Antibody replacements at a strand-and-tail site on an Smr domain

This site on an Smr domain-containing protein from Bacillota presents an antibody with two kinds of surface. Its strands mix charged and hydrophobic side chains with exposed backbone, while its loops and C-terminal tail are less regular in shape. A binder has to cover the nonpolar parts of both while supplying partners for the polar groups it takes away from water.

Target sequence: MKEPFVTIDLHGMRQDEAIKIIDKAIAAADATTYQIRLIHGYNRGTSLRTMIYDWYRYESKIKRIIPGDNPGITILVMRELYGT

Starting antibody Fv: VH: QVQLVQSGAEVKKPGASVKVSCKASGYTSTENYVNWMRQAPGQGLEWMGWIYAATRKTTYADKFQGRVTFTLDTSISTAYMELSRLRSDDTAVYYCARVDLSSFGGSGEKWGQGTLVTVSS VL: DVVMTQSPLSLPVTLGQPASISCRSSQSLVDSKSANQLHWYLQKPGQSPQLLIYLNSVREWGVPDRFSGSGSGTDFTLKISRVEAEDVGVYYCMQVLEGPFTFGQGTKLEIK

Structure prediction before any mutation:
């Protein structure tokens, strides 16, 4: 896939449903996948956001988990643009 | 939209130091790297190193280790590069390039306009 | 250090014709888990460099689709399918696999 950004809308999903979709996106990520952007919202609590950090913090394909440009978005950074 | 504005041109004597500023205007980001590059007149680009804004961890290219320091003033969204013990072959345009990891619509990489530093005796 | 070698160093092109710029690295830019760690930049006359292609094949936002990157390992190519006047400038490849990060010498594209 030549898509550097993958966006997934998780609004209204249970955690187990969200995990399945996120796992599929991580598995499909290739060498050109820069970020997986997870839209989860914040107006109805933060349970999806918390799950994302807890469930994926040790996933080897993910370099970092960072907040997006608003509180309803979490970003899985799949690769750094500059090696270390 | 983030813009990077660098300090003005400087003329220095050999042995002096120079401090170049790079101010980010627009949105504030906590997840970014600032690279520093230079370009001697009529020559190509040379990477000097980088600083990660959240931790202030620095990495310097070996050629500049011991002469260069990268710092940040987050209260004014400004990165600094200081190069000491200047020599004539340090004459170059110095660039900052900031990569904002949370930016939408691309890599998040933006370059400043460059700062000419001339070292002459 | 990883040495990046560009060819040609000077590239006169007729408007509307394709252009191709080669970049070779002294070692493979593919790491054990990911794609080629190479970026392409354009420095237009009197301007700072701008990112065109990152990770060898991903166009930066706002870069026209006439620009493409290809290759793998040690051999990389930037292609412009139809050169326009705004494409004039110096093109650089940059390896970002390991520090110190290094640039090619540049390829000056000009309209003949």
């Amino acid at each position: 896939m030549k898509e550097p950004f993958v966006t997934i809308d998780l609004h209204g999903m249970r955690q187990d449903e969200a995990i399945k979709i996120i796992d599929k996106a991580i598995a499909a990520a290739d060498a050109t996948t820069y970020q997986i952007r997870l839209i989860h919202g914040y107006n109805r609590g933060t349970s999806l956001r918390t799950m994302i950090y807890d469930w994926y913090r040790y996933e080897s394909k993910i370099k970092r988990i960072i907040p997006g440009d608003n509180p309803g978005i979490t970003i899985l950074v799949m690769r750094e643009l500059y090696g270390t | 939209q983030v813009q990077l504005v660098q300090s003005g041109a400087e003329v220095k004597k050999p042995g002096a130091s120079v401090k170049v500023s790079c101010k980010a205007s627009g949105y504030t980001s906590t997840e970014n790297y600032v690279n520093w590059m230079r370009q001697a007149p009529g020559q190509g680009l040379e990477w000097m190193g980088w600083i990660y804004a959240a931790t202030r961890k620095t990495t310097y290219a070996d050629k500049f280790q011991g002469r260069v320091t990268f710092t940040l003033d987050t209260s004014i969204s400004t990165a600094y590069m200081e190069l000491s013990r200047l020599r004539s072959d340090d004459t170059a345009v110095y660039y900052c390039a900031r990569v904002d990891l949370s930016s939408f619509g691309g890599s998040g990489e933006k370059w400043g306009q460059g700062t000419l530093v001339t070292v002459s005796s | 250090d990883v040495v990046m070698t560009q060819s040609p160093l000077s590239l006169p092109v007729t408007l509307g014709q394709p252009a191709s710029i080669s970049c070779r690295s002294s070692q493979s830019l593919v790491d054990s888990k990911s794609a080629n760690q190479l970026h392409w930049y354009l420095q237009k006359p009197g301007q700072s460099p701008q990112l065109l292609i990152y990770l060898n094949s991903v166009r930066e936002w706002g870069v026209p689709d006439r620009f493409s990157g290809s290759g793998s390992g040690t051999d990389f190519t930037l292609k412009i399918s139809r050169v326009e006047a705004e494409d004039v400038g110096v093109y650089y490849c940059m390896q970002v696999l390991e520090g110190p990060f290094t640039f090619g010498q540049g390829t000056k594209l000009e309209i003949k």

Numbering is sequential along each chain, with no antibody scheme applied. All structures and binding effects here are computed predictions, not experimental measurements.

In the starting model, the backbone of heavy-chain CDR-H3 hydrogen-bonds to target strand residues Q35 and R37. The target's tail lies between the antibody chains, where its Y82 hydrogen-bonds to heavy-chain E109 and light-chain Y41. Each mutant is built on the current lead, initially the starting Fv, and compared with it.

Against the target, S to T at heavy-chain position 102 makes for a far better predicted binder. In CDR-H3, serine only grazes target I66, P67, D69 and I75, whereas threonine rests against target G68, D69 and I75. Threonine keeps the hydroxyl and adds a methyl group, which probably fills spare room and steadies the loop. Elsewhere, heavy-chain E31 reaches target P67, heavy-chain V99 meets target Y82, and heavy-chain Y33 hydrogen-bonds to that tyrosine's backbone. This mutant becomes the current lead.

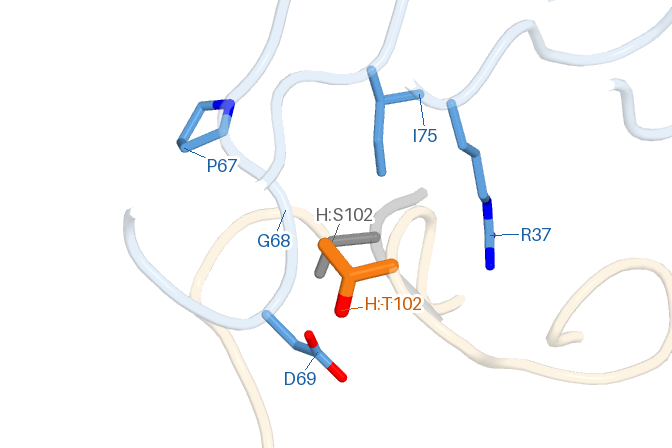
S to T at heavy-chain position 102, with the old side chain in gray, the new one in orange, and target R37, P67, G68, D69 and I75 in blue. Dashes in these pictures mark polar contacts in a single prediction; the text goes by what most predictions agree on, which may be fewer bonds.

Applied to the current lead, Y to N at heavy-chain position 33 is predicted to disfavor binding. This CDR-H1 tyrosine lies against target Y82 and hydrogen-bonds to its backbone, while the shorter asparagine makes no lasting target contact. Other heavy-chain residues pick up contacts with the tail, but heavy-chain Y52 loses its hydrogen bond to target R64. The ring may help support the surrounding interface, and the lead keeps it.

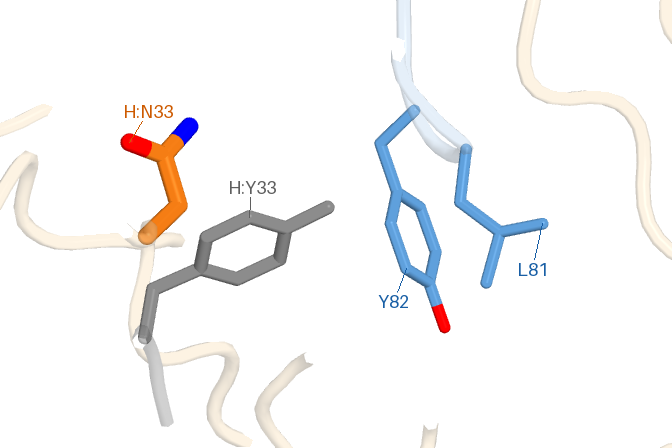
Y to N at heavy-chain position 33, beside target L81 and Y82.

If F to W at heavy-chain position 104 is engineered into this binder, the target is expected to find it a tighter partner. Phenylalanine at this CDR-H3 position leans on target D69. Tryptophan instead hydrogen-bonds to that residue and lies against target R37 and I73. An indole offers both a broad face and an NH donor, which plausibly suits this partly polar patch. The backbone of heavy-chain L101 also gains a hydrogen bond to target R37, and heavy-chain Y33 trades target Y82 for E80. The replacement is carried forward.

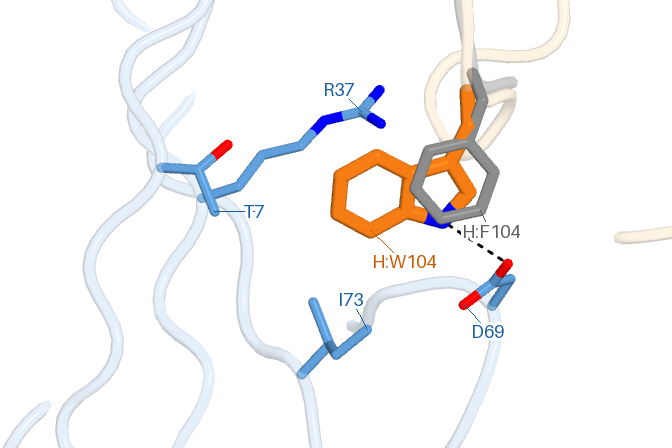
F to W at heavy-chain position 104, with target T7, R37, D69 and I73.

Versus the current lead, the mutant with V to F at light-chain position 58 is predicted to bind worse. Either side chain touches target P4 and T32 from CDR-L2, so the larger ring finds no new partner. Heavy-chain W104 gains contact with target T7, but light-chain A35 parts from target A31 and heavy-chain Y33 loses its bond to target E80. The extra bulk may disturb the neighboring fit. Valine stays.

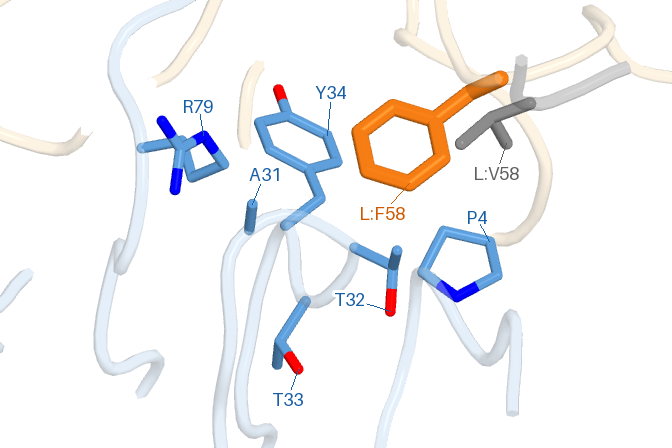
V to F at light-chain position 58, with target residues including P4, A31 and T32.

Against the target, V to F at light-chain position 96 makes for a far worse binder in the model. Valine in CDR-L3 touches target Y82 and shares a backbone-to-backbone hydrogen bond with target G83. Phenylalanine still touches the tyrosine, but that bond disappears, the pose shifts, and heavy-chain L101 loses its backbone bond to target R37. The likely cause is too little room for a ring beside the tail. The lead is unchanged.

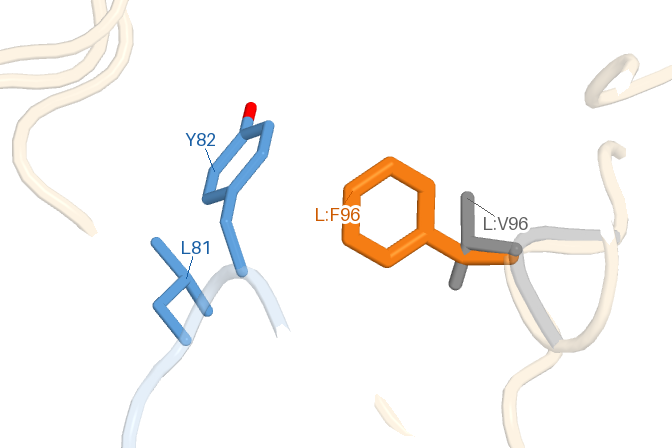
V to F at light-chain position 96, with the old binder laid onto the new pose near target L81 and Y82.

Applied to the current lead, E to Q at heavy-chain position 31 is computed to be roughly binding-neutral. Both residues rest on target I66 and P67 from CDR-H1. Glutamate forms a salt bridge with target R64 in the starting model, but not in this lead. Since glutamine has nearly the same shape, the result suggests that the charge adds little here. Glutamate is retained.

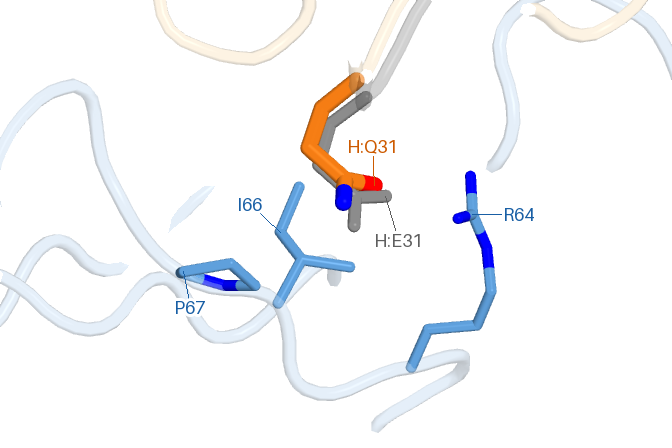
E to Q at heavy-chain position 31, with target R64, I66 and P67.

If E to W at heavy-chain position 109 is introduced, the target is expected to find the antibody a far looser partner. This CDR-H3 glutamate hydrogen-bonds to target Y82. The mutant cannot be placed reliably on the target, so its contacts are unknown. Exchanging a hydrogen-bond acceptor for a bulky indole could both deprive the tyrosine of a partner and crowd it. The replacement is dropped.

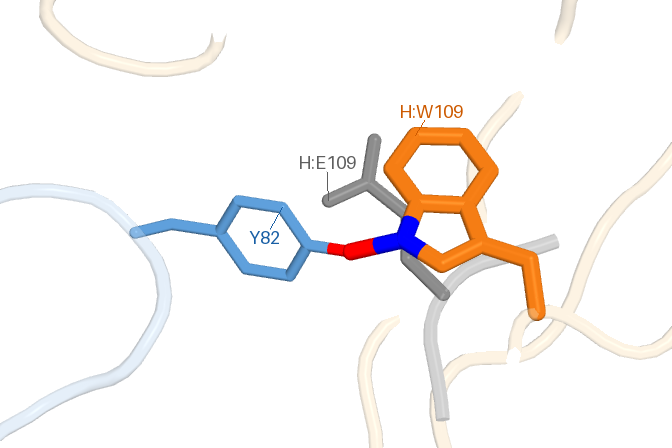
E to W at heavy-chain position 109, with target Y82.

Versus the current lead, the mutant with L to I at light-chain position 55 is predicted to bind about equally well. Leucine in CDR-L2 contacts target R79 and L81, while isoleucine, branching closer to the backbone, contacts target T32 and Y34. Heavy-chain S107 and E109 take up contact with target L81, and hydrogen bonds are both gained and lost elsewhere. These exchanges appear to cancel out, and leucine stays.

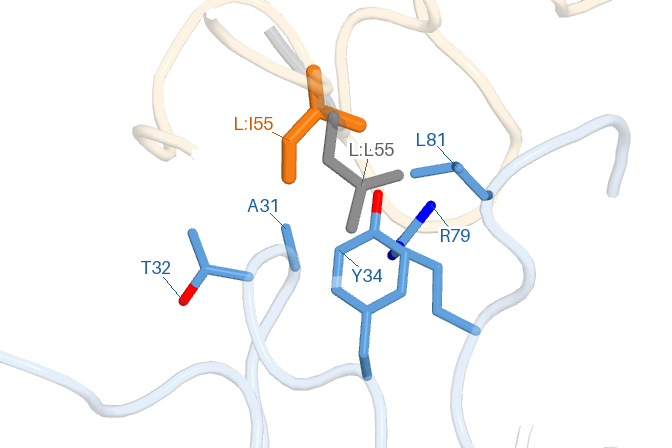
L to I at light-chain position 55, with target A31, T32, Y34, R79 and L81.

Against the target, V to G at light-chain position 96 makes for a better predicted binder. Glycine gives up valine's contact with target Y82 but preserves the backbone hydrogen bond with target G83. Light-chain Q37 gains its own bond to the backbone of that target glycine, although heavy-chain Y33 loses its bond to target E80. Removing the side chain may let the tail settle more comfortably against the light chain. This mutant becomes the current lead.

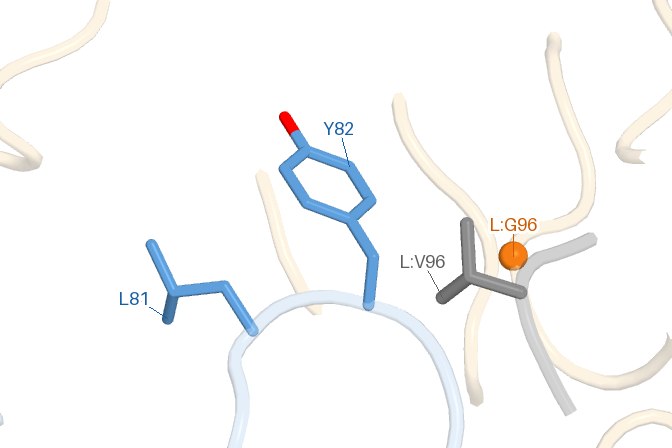
V to G at light-chain position 96, beside target L81 and Y82.

Applied to the current lead, L to V at heavy-chain position 101 leaves predicted binding about the same. Both residues touch target I66 and hydrogen-bond through their backbone to target Q35 and R37. Those bonds need no particular side chain, which probably explains why a shorter hydrophobic residue is tolerated in this part of CDR-H3. The lead keeps leucine.

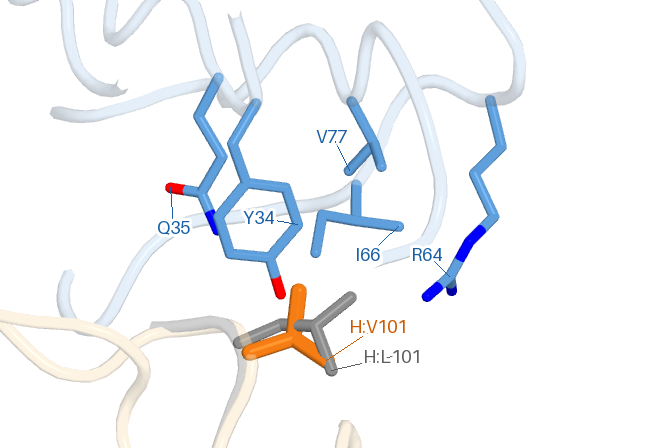
L to V at heavy-chain position 101, with target Y34, Q35, R64, I66 and V77.

If Y to V at heavy-chain position 33 is built into this binder, the target is predicted to find it a far looser partner. In this lead the tyrosine has no persistent target contact, and neither does valine. Heavy-chain E31 loses touch with target P67 and light-chain K33 meets target R79, but these small changes do not explain so large an effect. A role for the ring in shaping the binding site would fit both the valine and asparagine results. Tyrosine stays.

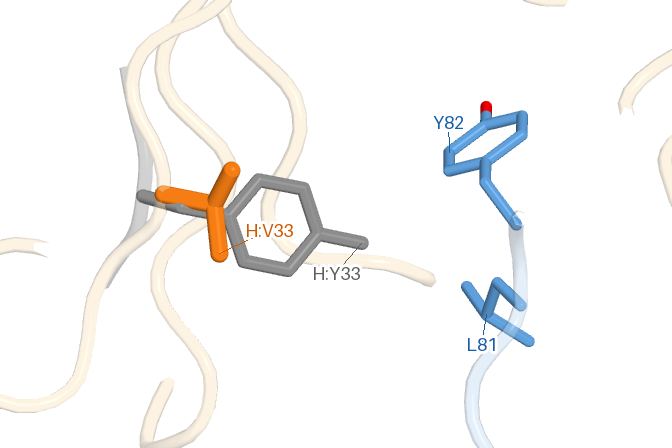
Y to V at heavy-chain position 33, with target L81 and Y82.

Versus the current lead, which now carries light-chain G96, V to F at light-chain position 58 again gives worse modelled binding. Both side chains touch target P4 and T32, and this time nothing changes elsewhere. The contacts leave the penalty unexplained, so the neighboring losses seen earlier are unlikely to be its whole cause. Valine is retained.

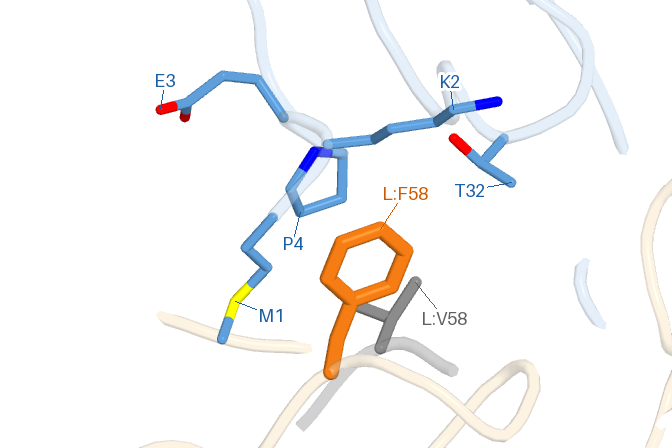
V to F at light-chain position 58, with target M1, K2, E3, P4 and T32.

Against the target, S to L at heavy-chain position 103 makes for a worse predicted binder. The backbone hydrogen bond from this CDR-H3 position to target R37 survives, but the leucine side chain finds nothing on the target to rest against. Scattered contact changes elsewhere offer no clear cause. A hydrophobic group left unburied may simply suit this loop less well than a small polar one. The lead keeps serine.

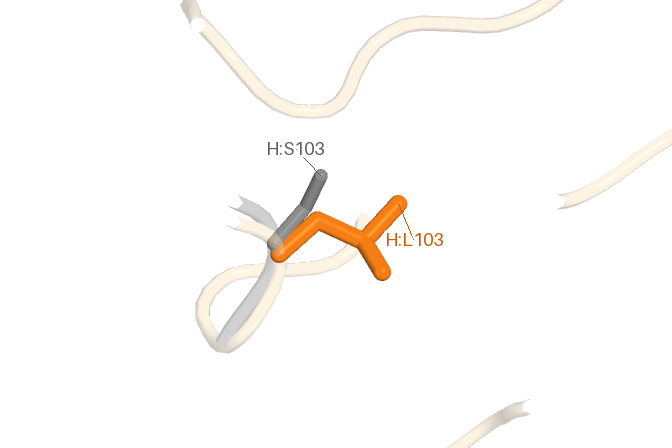
S to L at heavy-chain position 103, with no target residue near enough to be drawn.

Applied to the current lead, G to W at light-chain position 96 is predicted to strongly disfavor binding. Glycine shares a backbone hydrogen bond with target G83, whereas the tryptophan mutant yields no trustworthy bound arrangement to inspect. Crowding of the tail would fit the whole series at this position, with glycine ranking above valine and both aromatic residues faring badly. Glycine stays.

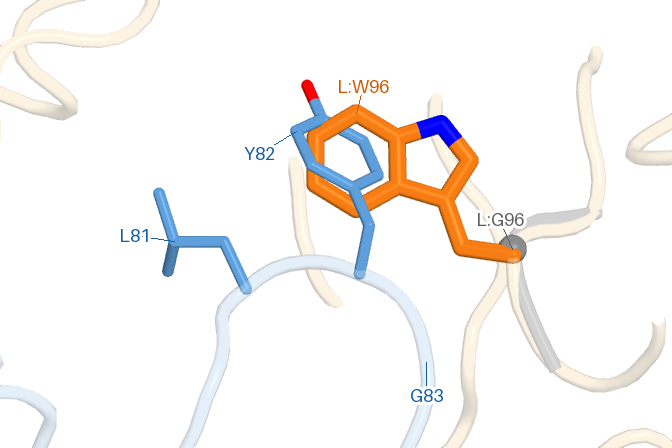
G to W at light-chain position 96, with the mutant laid onto the earlier design's pose near target L81, Y82 and G83.

If K to V at light-chain position 33 is engineered in, the target is expected to find the antibody a far looser partner. Lysine reaches from CDR-L1 to hydrogen-bond with the backbone of target K61 and M78. Valine only leans on target R79, and light-chain Q37 loses its bond to target G83. Lysine's long chain and terminal amine suit backbone carbonyls, and new contacts elsewhere with target Y34 and Y82 apparently cannot compensate. The replacement is not kept.

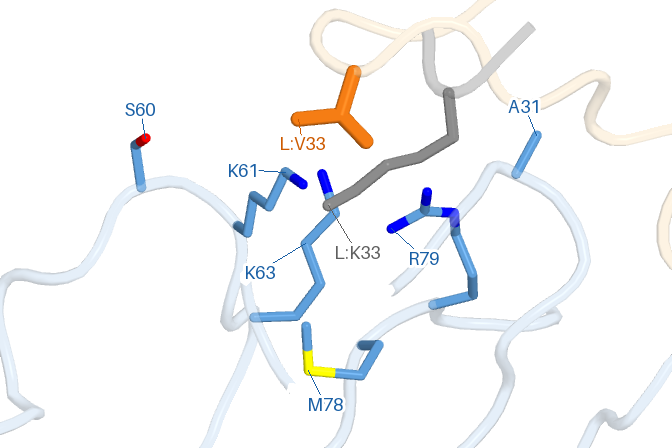
K to V at light-chain position 33, with target residues including K61, M78 and R79.

Versus the current lead, the mutant with K to A at light-chain position 33 is predicted to bind far worse. Alanine's backbone hydrogen-bonds to target R79, but the bonds to target K61 and M78 are gone, as is that between light-chain Q37 and target G83. Because a small side chain also fares badly, the loss of lysine's reach and amine is a likelier cause than crowding by valine. Lysine stays.

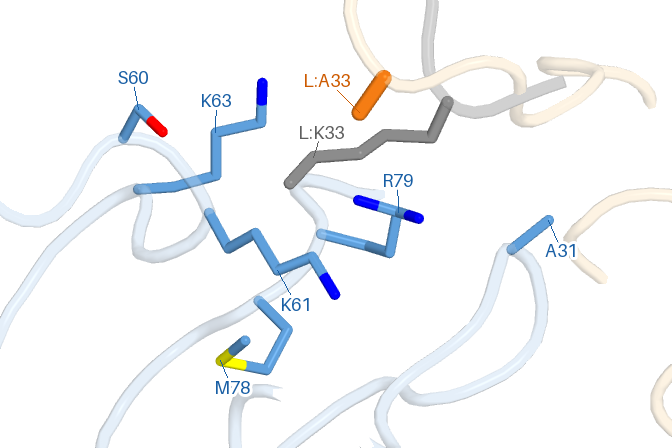
K to A at light-chain position 33, with target residues including S60, K61, M78 and R79.

Against the target, L to I at light-chain position 55 makes for a worse predicted binder than the current lead. Leucine now touches both T32 and R79 of the target, and isoleucine keeps only the threonine. Before light-chain G96 was adopted, this replacement exchanged one set of partners for another and was about neutral. Here it loses a partner with nothing in return, which may account for the difference. Leucine is retained.

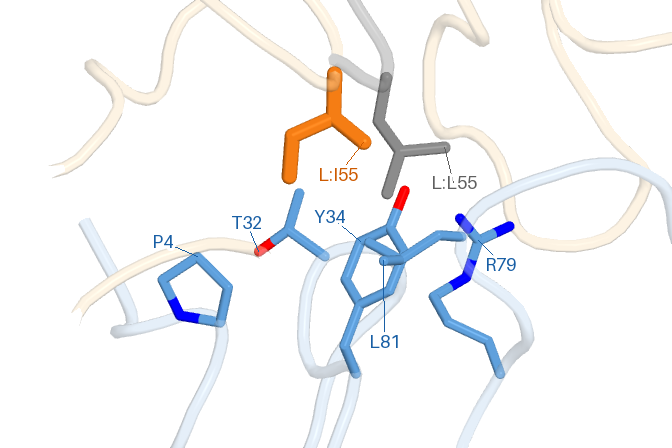
L to I at light-chain position 55, with target P4, T32, Y34, R79 and L81.

The best design overall combines S to T at heavy-chain position 102, F to W at heavy-chain position 104 and V to G at light-chain position 96. It is predicted to bind far better than the starting Fv, and its interface is modelled with confidence.

Final antibody Fv: VH: QVQLVQSGAEVKKPGASVKVSCKASGYTSTENYVNWMRQAPGQGLEWMGWIYAATRKTTYADKFQGRVTFTLDTSISTAYMELSRLRSDDTAVYYCARVDLTSWGGSGEKWGQGTLVTVSS VL: DVVMTQSPLSLPVTLGQPASISCRSSQSLVDSKSANQLHWYLQKPGQSPQLLIYLNSVREWGVPDRFSGSGSGTDFTLKISRVEAEDVGVYYCMQGLEGPFTFGQGTKLEIK

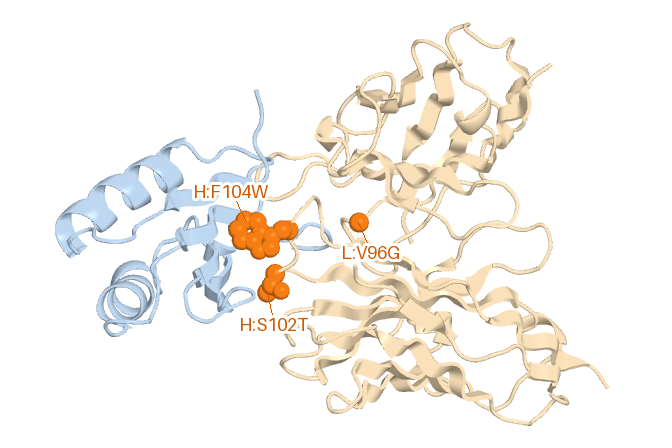
The whole final complex, with the target in pale blue, the antibody in pale orange, and side chains that differ from the start as orange spheres.

Along the target's strands, the predictions favor a CDR-H3 whose backbone at heavy-chain positions 101 and 103 hydrogen-bonds to target Q35 and R37. Leucine or valine serves at the first position, and serine is preferred to leucine at the second. Heavy-chain T102 supplies a compact branched side chain against target G68, D69 and I75, and heavy-chain W104 supplies an aromatic face with a donor for target D69.

Around the tail, the predictions favor room and polar partners: heavy-chain E109 for target Y82, glycine at light-chain position 96 for target G83, and the long amine of light-chain K33 for the backbone of target K61 and M78. They also favor keeping heavy-chain Y33, even without a steady target contact, and the moderate hydrophobic side chains of light-chain L55 and V58. The charge at heavy-chain position 31 appears dispensable. The main things to avoid are aromatic bulk at light-chain positions 58 and 96 or heavy-chain position 109, and shorter side chains at position 33 of either antibody chain.